A loop tryptophan, approached by two aromatic side chains of the starting binder, was the most distinctive residue of this site on the bacterial protein YyaQ. A second tryptophan, a histidine and a pair of tyrosines lay in the surrounding loops.

The target sequence was: MNQREFLLTHAANQYGISPEYLWEKLPSYAVLRHNNVRAKWFALIANVPKIKLGLKGEGNVEIANFKCIPELVGVLRQDKNILPAYHMNKEHWITVVLDNGIPDDELCQFQLMEESYRLTER

The starting design, an 83-residue minibinder, was: SEKEKREKSLAFLKRVQALVEAGNFEKVKEEVKALPKEDHSDEVIAVKIYLEELAIANGFDLSSEEHKKLLKFIAKKIKKLAQ

Structure prediction before any mutation:
Amino acid sequence: MNQREFLLTHAANQYGISPEYLWEKLPSYAVLRHNNVRAKWFALIANVPKIKLGLKGEGNVEIANFKCIPELVGVLRQDKNILPAYHMNKEHWITVVLDNGIPDDELCQFQLMEESYRLTER
Amino acid sequence: SEKEKREKSLAFLKRVQALVEAGNFEKVKEEVKALPKEDHSDEVIAVKIYLEELAIANGFDLSSEEHKKLLKFIAKKIKKLAQ
């Protein structure tokens, strides 16, 4: 199971959230948003060219954007898999490169997606 | 405040809508670039992503059908945010 599928499965099982595909021309762009009245996004999963992220090599990579406490953005970006947010506000979001060595439990259960979910719930 | 954020988001979307209707994509690029650094509504973010990827894909060389779809997308976000 790749990490996109892991994140989508985790969101379905733990939050009851299914992805939304908002853009016809960007079919890989999956939005995870709360099903409460404010309906804020807590993740964006996308397949993007490495060059758009400043990464070496040809081809595309899977990413996930998560909201993060601004004070932690700089610390988290010291991890090789964590980049300045693509598309989102770089002061409040991070981009995580998927399928590149970051552990599954760091993505969801203990840190990244769960924290983004909590930060956007209100 | 959430009311102020909503009002700013609506103003941005309405300005972009008018520029897209006029075909003035140079000014559309300027509006997106000039967005404040603060966290924006999800509707603004969705429109920003669409515009950024259209600029990258073909420099806003839109067919009549693509132009209509972009306007419909923006209008939907304005309607949702105004509710």
């Amino acid at each position: 199971m790749n990490q996109r599928e892991f994140l989508l499965t985790h969101a379905a099982n733990q939050y009851g959230i299914s992805p939304e595909y908002l853009w016809e021309k960007l079919p890989s762009y999956a939005v995870l948003r709360h099903n409460n009245v404010r309906a804020k996004w807590f993740a964006l999963i996308a397949n993007v060219p490495k060059i758009k992220l400043g990464l070496k090599g040809e081809g595309n990579v899977e990413i996930a954007n998560f909201k993060c406490i601004p004070e932690l953005v700089g610390v988290l970006r010291q991890d090789k898999n964590i980049l300045p947010a693509y598309h989102m506000n770089k002061e409040h979001w991070i981009t995580v490169v998927l399928d590149n060595g970051i552990p599954d439990d760091e993505l969801c259960q203990f840190q990244l997606m769960e924290e983004s979910y909590r930060l956007t719930e209100r | 405040s959430e009311k102020e954020k909503r009002e700013k988001s609506l103003a941005f979307l309405k300005r972009v809508q008018a520029l897209v209707e006029a075909g003035n994509f140079e000014k559309v690029k300027e509006e997106v670039k000039a967005l404040p650094k603060e966290d924006h509504s999800d509707e603004v973010i969705a429109v920003k992503i669409y515009l950024e990827e259209l600029a990258i894909a073909n420099g806003f060389d839109l067919s009549s059908e693509e132009h209509k779809k972009l306007l419909k997308f923006i209008a939907k976000k304005i309607k949702k945010l105004a509710q």

All structures and binding effects described here were inferred by computation, not observed in experiments.

The binder's third helix supplied most of the interface. Its Asp42, Ile45 and Ala46 lay against target Trp41, its Ile49 sat among target Trp23, Tyr29, Trp41 and His87, and its Glu52 and Glu53 hydrogen-bonded to that histidine. Binder Tyr50 and Phe73 were the aromatic pair on Trp23. Every edit below was made to the binder, and each design was compared with the parent sequence, meaning the best design up to that point.

After K37L, at the end of the second helix, the binder was predicted to hold the target far more loosely than the parent sequence did. Binder Lys37 had made a backbone hydrogen bond to target Asn89, and with leucine there the binder could not be placed reliably. Leucine has the same backbone groups, so that bond alone did not explain the loss.

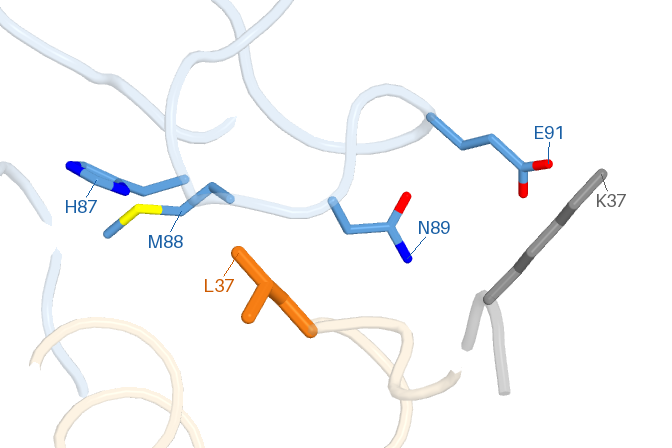
K37L laid onto the parent's pose near target His87, Met88, Asn89 and Glu91, with the old side chain gray, the new one orange and target residues blue. Dashes in these pictures mark polar contacts in a single prediction; only those that persist from model to model count as bonds in the text.

My read on A46W was a large loss in predicted affinity. Binder Ala46 had rested on target Trp41 while its backbone hydrogen-bonded to target Trp23. The variant had no dependable binding arrangement, probably because an indole ring could not fit where a methyl group had been.

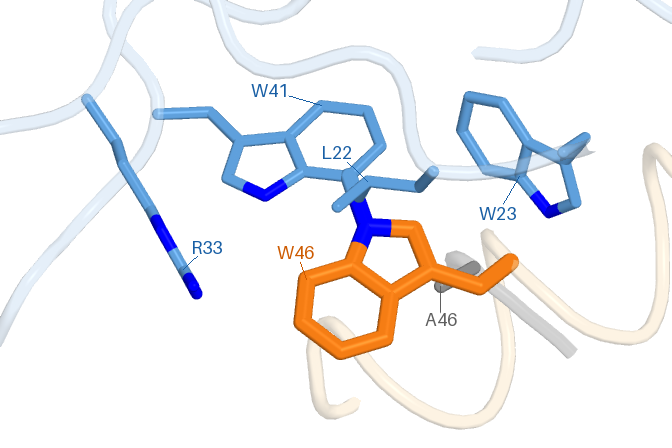
A46W with target Leu22, Trp23, Arg33 and Trp41.

In our computational screen, E53T was predicted to weaken binding greatly. Binder Glu53 had touched target Leu26 and His87 and hydrogen-bonded to Tyr86 and His87. The variant docked differently, with its Thr53 against target Leu72 and Leu76 and bonded to Glu115. A short, neutral side chain apparently could not replace the carboxylate as an anchor.

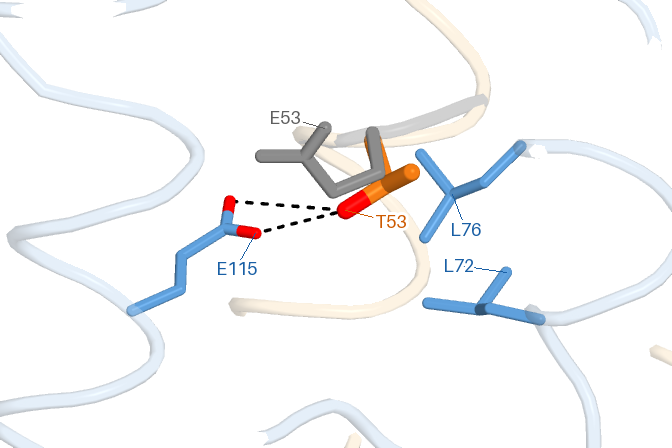
E53T with target Leu72, Leu76 and Glu115, the old binder laid onto the new pose.

Against the target, the A46L+L54I form was predicted to perform far worse than the parent sequence. Binder Leu46 kept alanine's contacts and added packing against target Leu22 and Trp23, while position 54 stayed out of steady contact. However, binder Asp42 traded its hydrogen bond to the target Trp41 backbone for a salt bridge with Arg33, and binder Lys69 lost its bridge to target Glu24. Added contacts evidently did not guarantee a better fit.

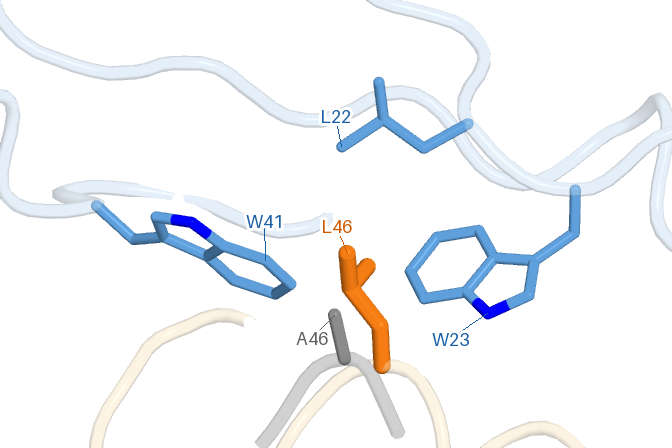
A46L with target Leu22, Trp23 and Trp41.

After Y50M+K69Q, the modelled binder held on more loosely than the parent sequence. The edits removed an aromatic ring from target Trp23 and a positive charge from target Glu24. The binder shifted, leaving both new residues just grazing target Asn89. Either loss could have contributed.

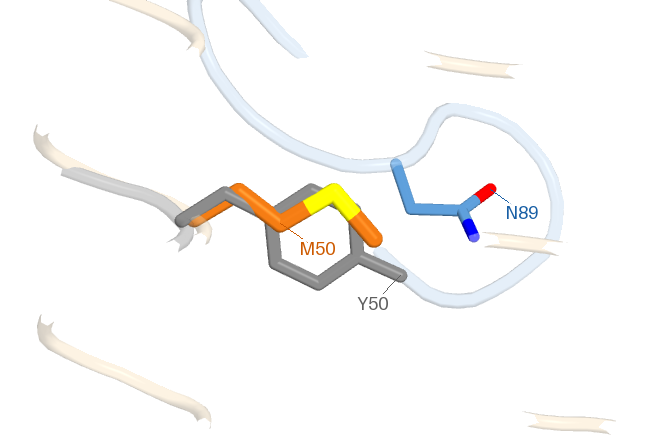
Y50M near target Asn89, the old binder laid onto the new pose.

For D42F, the computed verdict was a steep loss in affinity. Binder Asp42, early in the third helix, had leaned on target Trp41 and hydrogen-bonded to its backbone. Phenylalanine is bulkier and its side chain cannot make that bond, which may be why no convincing complex emerged.

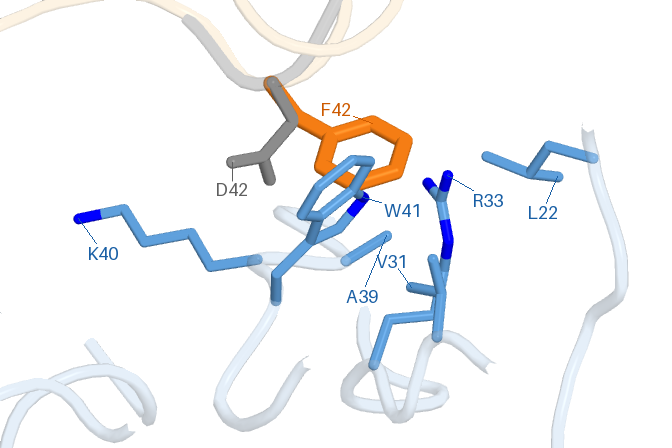
D42F laid onto the parent's pose among target Leu22, Val31, Arg33, Ala39, Lys40 and Trp41.

In the screen, D39A+F73Y was predicted to weaken binding severely. Asp39, in a binder loop, had formed a salt bridge with target Lys67, and Phe73, on the binder's fourth helix, had touched target Trp23. The edits removed a charge and put a hydroxyl on a nonpolar ring, but with no trustworthy pose and both changed at once, their effects could not be separated.

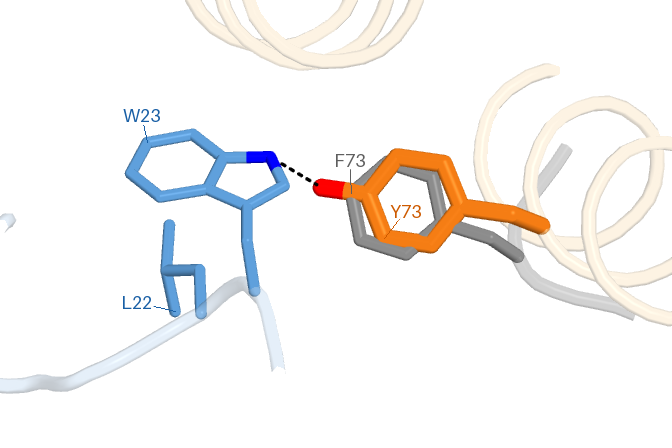
F73Y with target Leu22 and Trp23.

The E38M+A46L form performed much worse than the parent sequence in the predictions. Binder Glu38 had made a backbone hydrogen bond to target Asn89, which methionine only brushed. Binder Leu46 again reached target Leu22 and Trp23, and binder Asp42 again exchanged its bond to the target Trp41 backbone for a bridge to Arg33. The repetition suggested that leucine disturbed its surroundings, although a second edit was present both times.

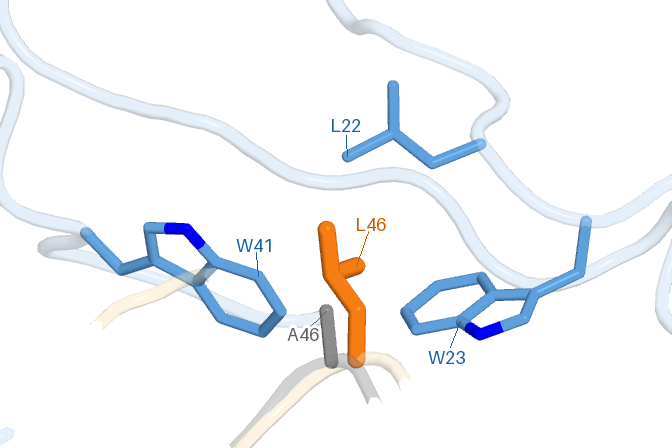
A46L beside target Leu22, Trp23 and Trp41.

After A46G+F73Y, the binder was expected to grip more loosely than the parent sequence. It adopted another pose, in which both edited positions left the target's tryptophans and scarcely reached its His87. Glycine offers no methyl group for packing and tends to destabilize helices, but the tyrosine could also have been responsible.

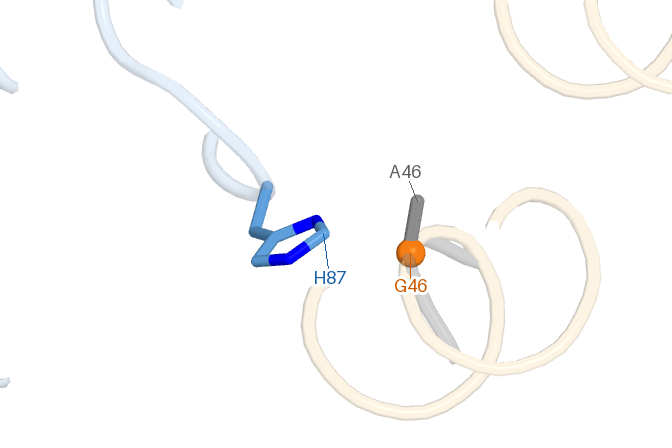
A46G near target His87, the old binder laid onto the new pose.

My read on P36D was a gain in predicted affinity, and this design became the parent sequence. Neither residue at this second-helix position touched the target steadily. Elsewhere, binder Glu2 gained a salt bridge with target Lys40, while binder Lys5 approached the like-charged target Lys67. Binder Lys37, Asp39 and Glu53 lost their bonds to target Asn89, Lys67 and Tyr86, respectively. These contacts did not account for the gain; replacing a rigid proline may have let the backbone settle differently.

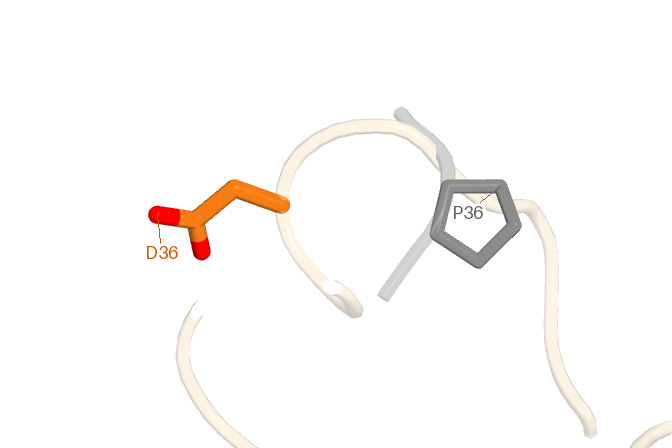
P36D, the old binder laid onto the new pose, with no target residue close enough to draw.

In our screen, K48N was predicted to leave binding essentially unchanged, and it was not kept. Binder Lys48 had hydrogen-bonded to the backbone of target His87, whereas the shorter asparagine made no lasting contact. Binder Lys37 took over that bond and lay against target His87 and Met88, perhaps compensating.

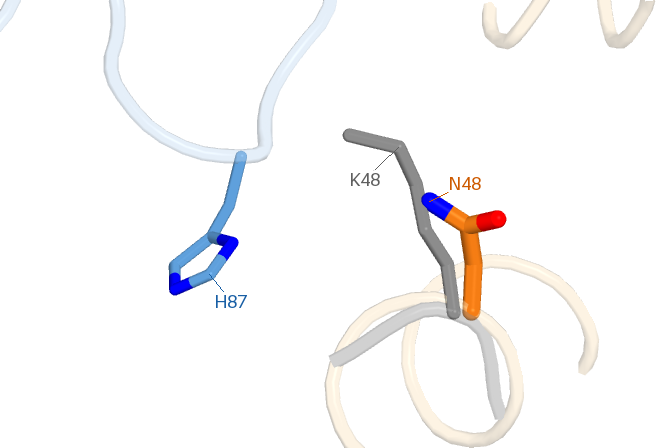
K48N with target His87.

Against the target, the K69A form was computed to perform on a par with the parent sequence, which stayed in place. The salt bridge from binder Lys69 to target Glu24 disappeared, while binder Glu53 gained a hydrogen bond to target Tyr29. The bridge seemed dispensable, as charge pairs often are when water competes for them.

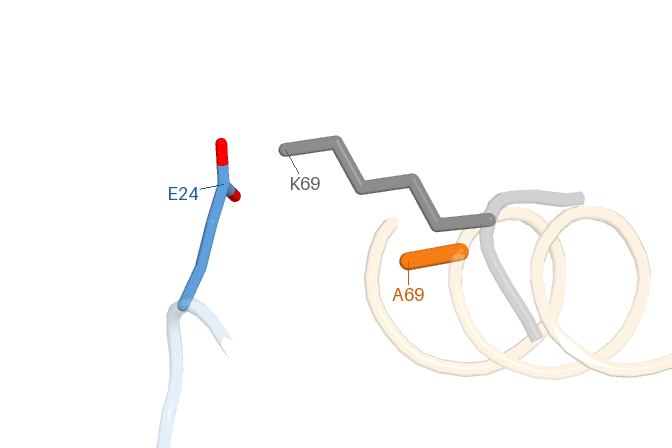
K69A with target Glu24.

After K48H+E53T, the predicted hold was far looser than that of the parent sequence. Binder His48 only skimmed target His87, without lysine's hydrogen bond, and binder Thr53 touched target Leu26 as glutamate had. These modest changes hardly explained so large a drop. Since E53T had been damaging alone and position 48 had tolerated asparagine, the missing carboxylate was the likelier cause.

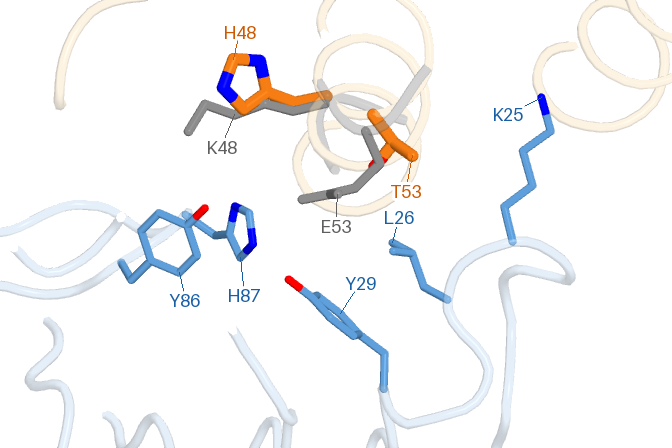
K48H+E53T with target Lys25, Leu26, Tyr29, Tyr86 and His87.

I read L54V as a gain in computed affinity, and it joined P36D in the parent sequence. Binder Leu54 had made no steady target contact, yet the smaller valine nestled against target Lys25 and Leu26. Next door, binder Glu53 recovered its hydrogen bond to target Tyr86 and its packing against His87, although binder Glu2 lost its salt bridge. A compact hydrophobic side chain may have let this part of the third helix sit more snugly.

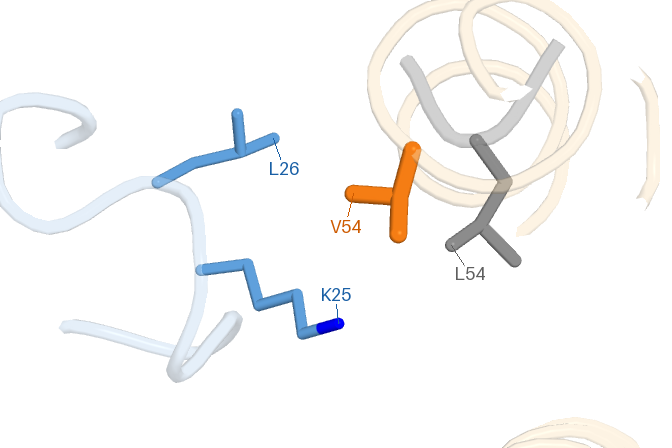
L54V with target Lys25 and Leu26.

In the screen, F73L was predicted to weaken binding. Binder Phe73 had rested against target Trp23, and leucine failed to maintain that contact. The return of the salt bridge between binder Glu2 and target Lys40 did not make up the difference. Hydrophobicity alone seemed insufficient without the ring's reach and flat face.

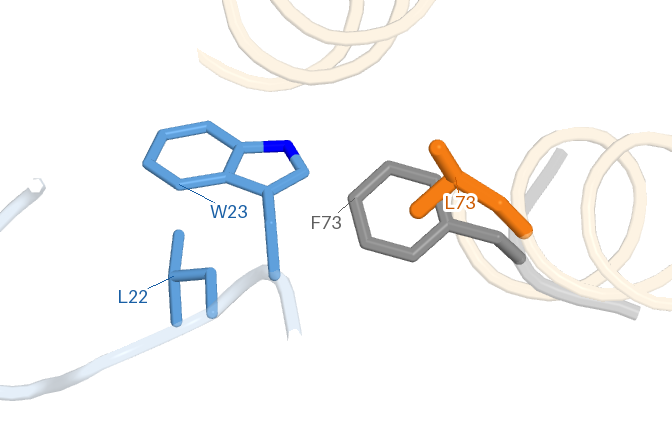
F73L with target Leu22 and Trp23.

The E53Q form was modelled as performing far worse than the parent sequence. Binder Glu53 had engaged target Leu26, Tyr86 and His87, but glutamine ended up against target Trp41 in a shifted pose. Binder Val54 lost its packing, and binder Glu66 lost its salt bridge with target Lys25. Glutamine is nearly the same size as glutamate, so this pointed to the charged, hydrogen-bond-accepting carboxylate as the feature that mattered.

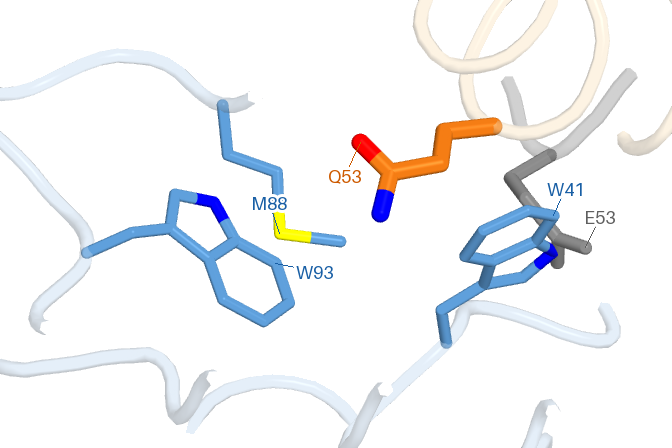
E53Q with target Trp41, Met88 and Trp93, the old binder laid onto the new pose.

After E52D, the binder was predicted to hold on about as tightly as the parent sequence, and the edit was not carried forward. The shorter acid gave up its hydrogen bond to target His87, as did binder Lys48. Meanwhile binder Glu53 gained bonds to target Tyr29 and His87, which plausibly balanced the losses.

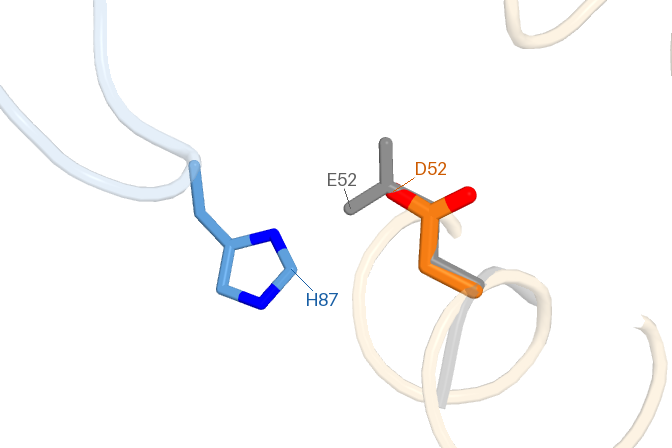
E52D with target His87.

My read on E52V+E53D was a gain in predicted affinity, and both edits entered the parent sequence. Binder Val52 replaced a hydrogen bond to target His87 with nonpolar packing. Binder Asp53 kept glutamate's contacts and added more, touching target Leu26, Tyr29, Tyr86 and His87 and hydrogen-bonding to the last three. The shorter side chain may have positioned its carboxylate better among these donors, but neither edit was tested alone, so the credit belonged to the pair.

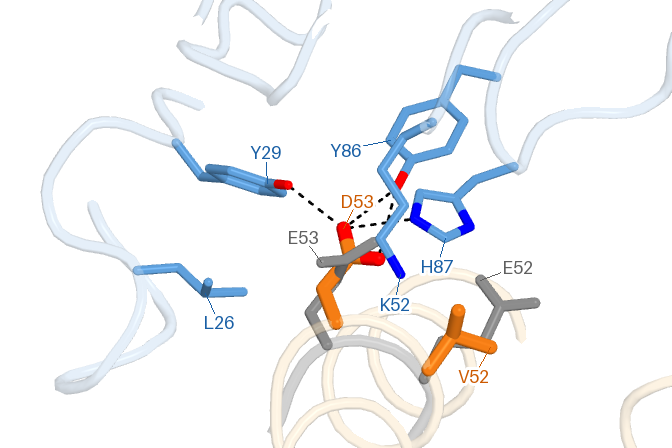
E52V+E53D with target Leu26, Tyr29, Lys52, Tyr86 and His87.

In our screen, A46L on its own was predicted to weaken binding sharply. Leucine kept alanine's contacts and once more added target Leu22 and further contact with Trp23, but binder Ile45 lost touch with target Met88, and binder Lys5 approached the like-charged target Lys40. This time the leucine alone was responsible, probably because its bulk kept the helix from seating properly.

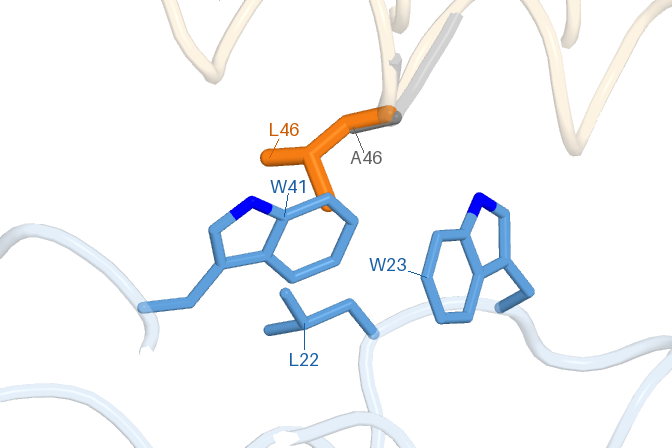
A46L among target Leu22, Trp23 and Trp41.

The best design overall carried P36D+E52V+E53D+L54V. It had a confidently modelled interface and was predicted to bind far better than the starting design.

Its sequence was: SEKEKREKSLAFLKRVQALVEAGNFEKVKEEVKALDKEDHSDEVIAVKIYLVDVAIANGFDLSSEEHKKLLKFIAKKIKKLAQ

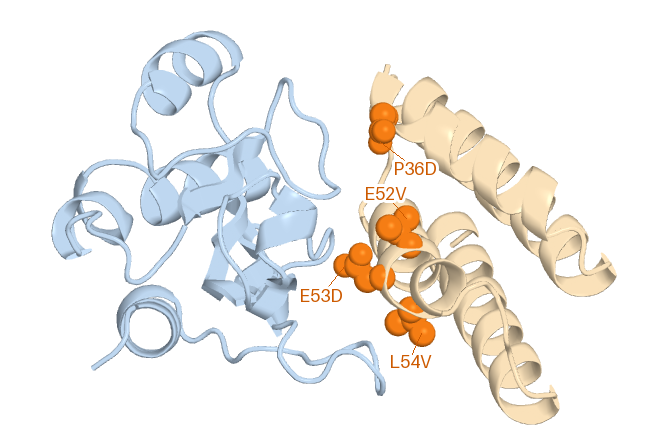
The whole final complex, with the target pale blue, the binder pale orange and the side chains that differ from the start as orange spheres.

Taken together, the predictions favored a helix lying close against the target's aromatic loops. At one end, they preferred binder Asp42 bonded to the backbone of target Trp41, with a small Ala46 beside the two tryptophans. At the other, they favored a carboxylate at binder position 53 facing target Tyr29, Tyr86 and His87, best as aspartate flanked by compact valines at 52 and 54. Binder Phe73 supplied a useful ring against target Trp23. Binder Ile45, Ile49 and Tyr50 completed the hydrophobic face, although the isoleucines were never varied and the tyrosine never alone. Away from that face, aspartate was preferred to proline at binder position 36.

The edits to avoid, by these predictions, were bulk at binder position 42 or 46, a neutral residue at 53, and leucine at 37 or 73. The polar contacts of binder Lys48, Glu52 and Lys69 could each be given up at little predicted cost, so close fit and a well-placed carboxylate appeared to matter more than accumulating contacts.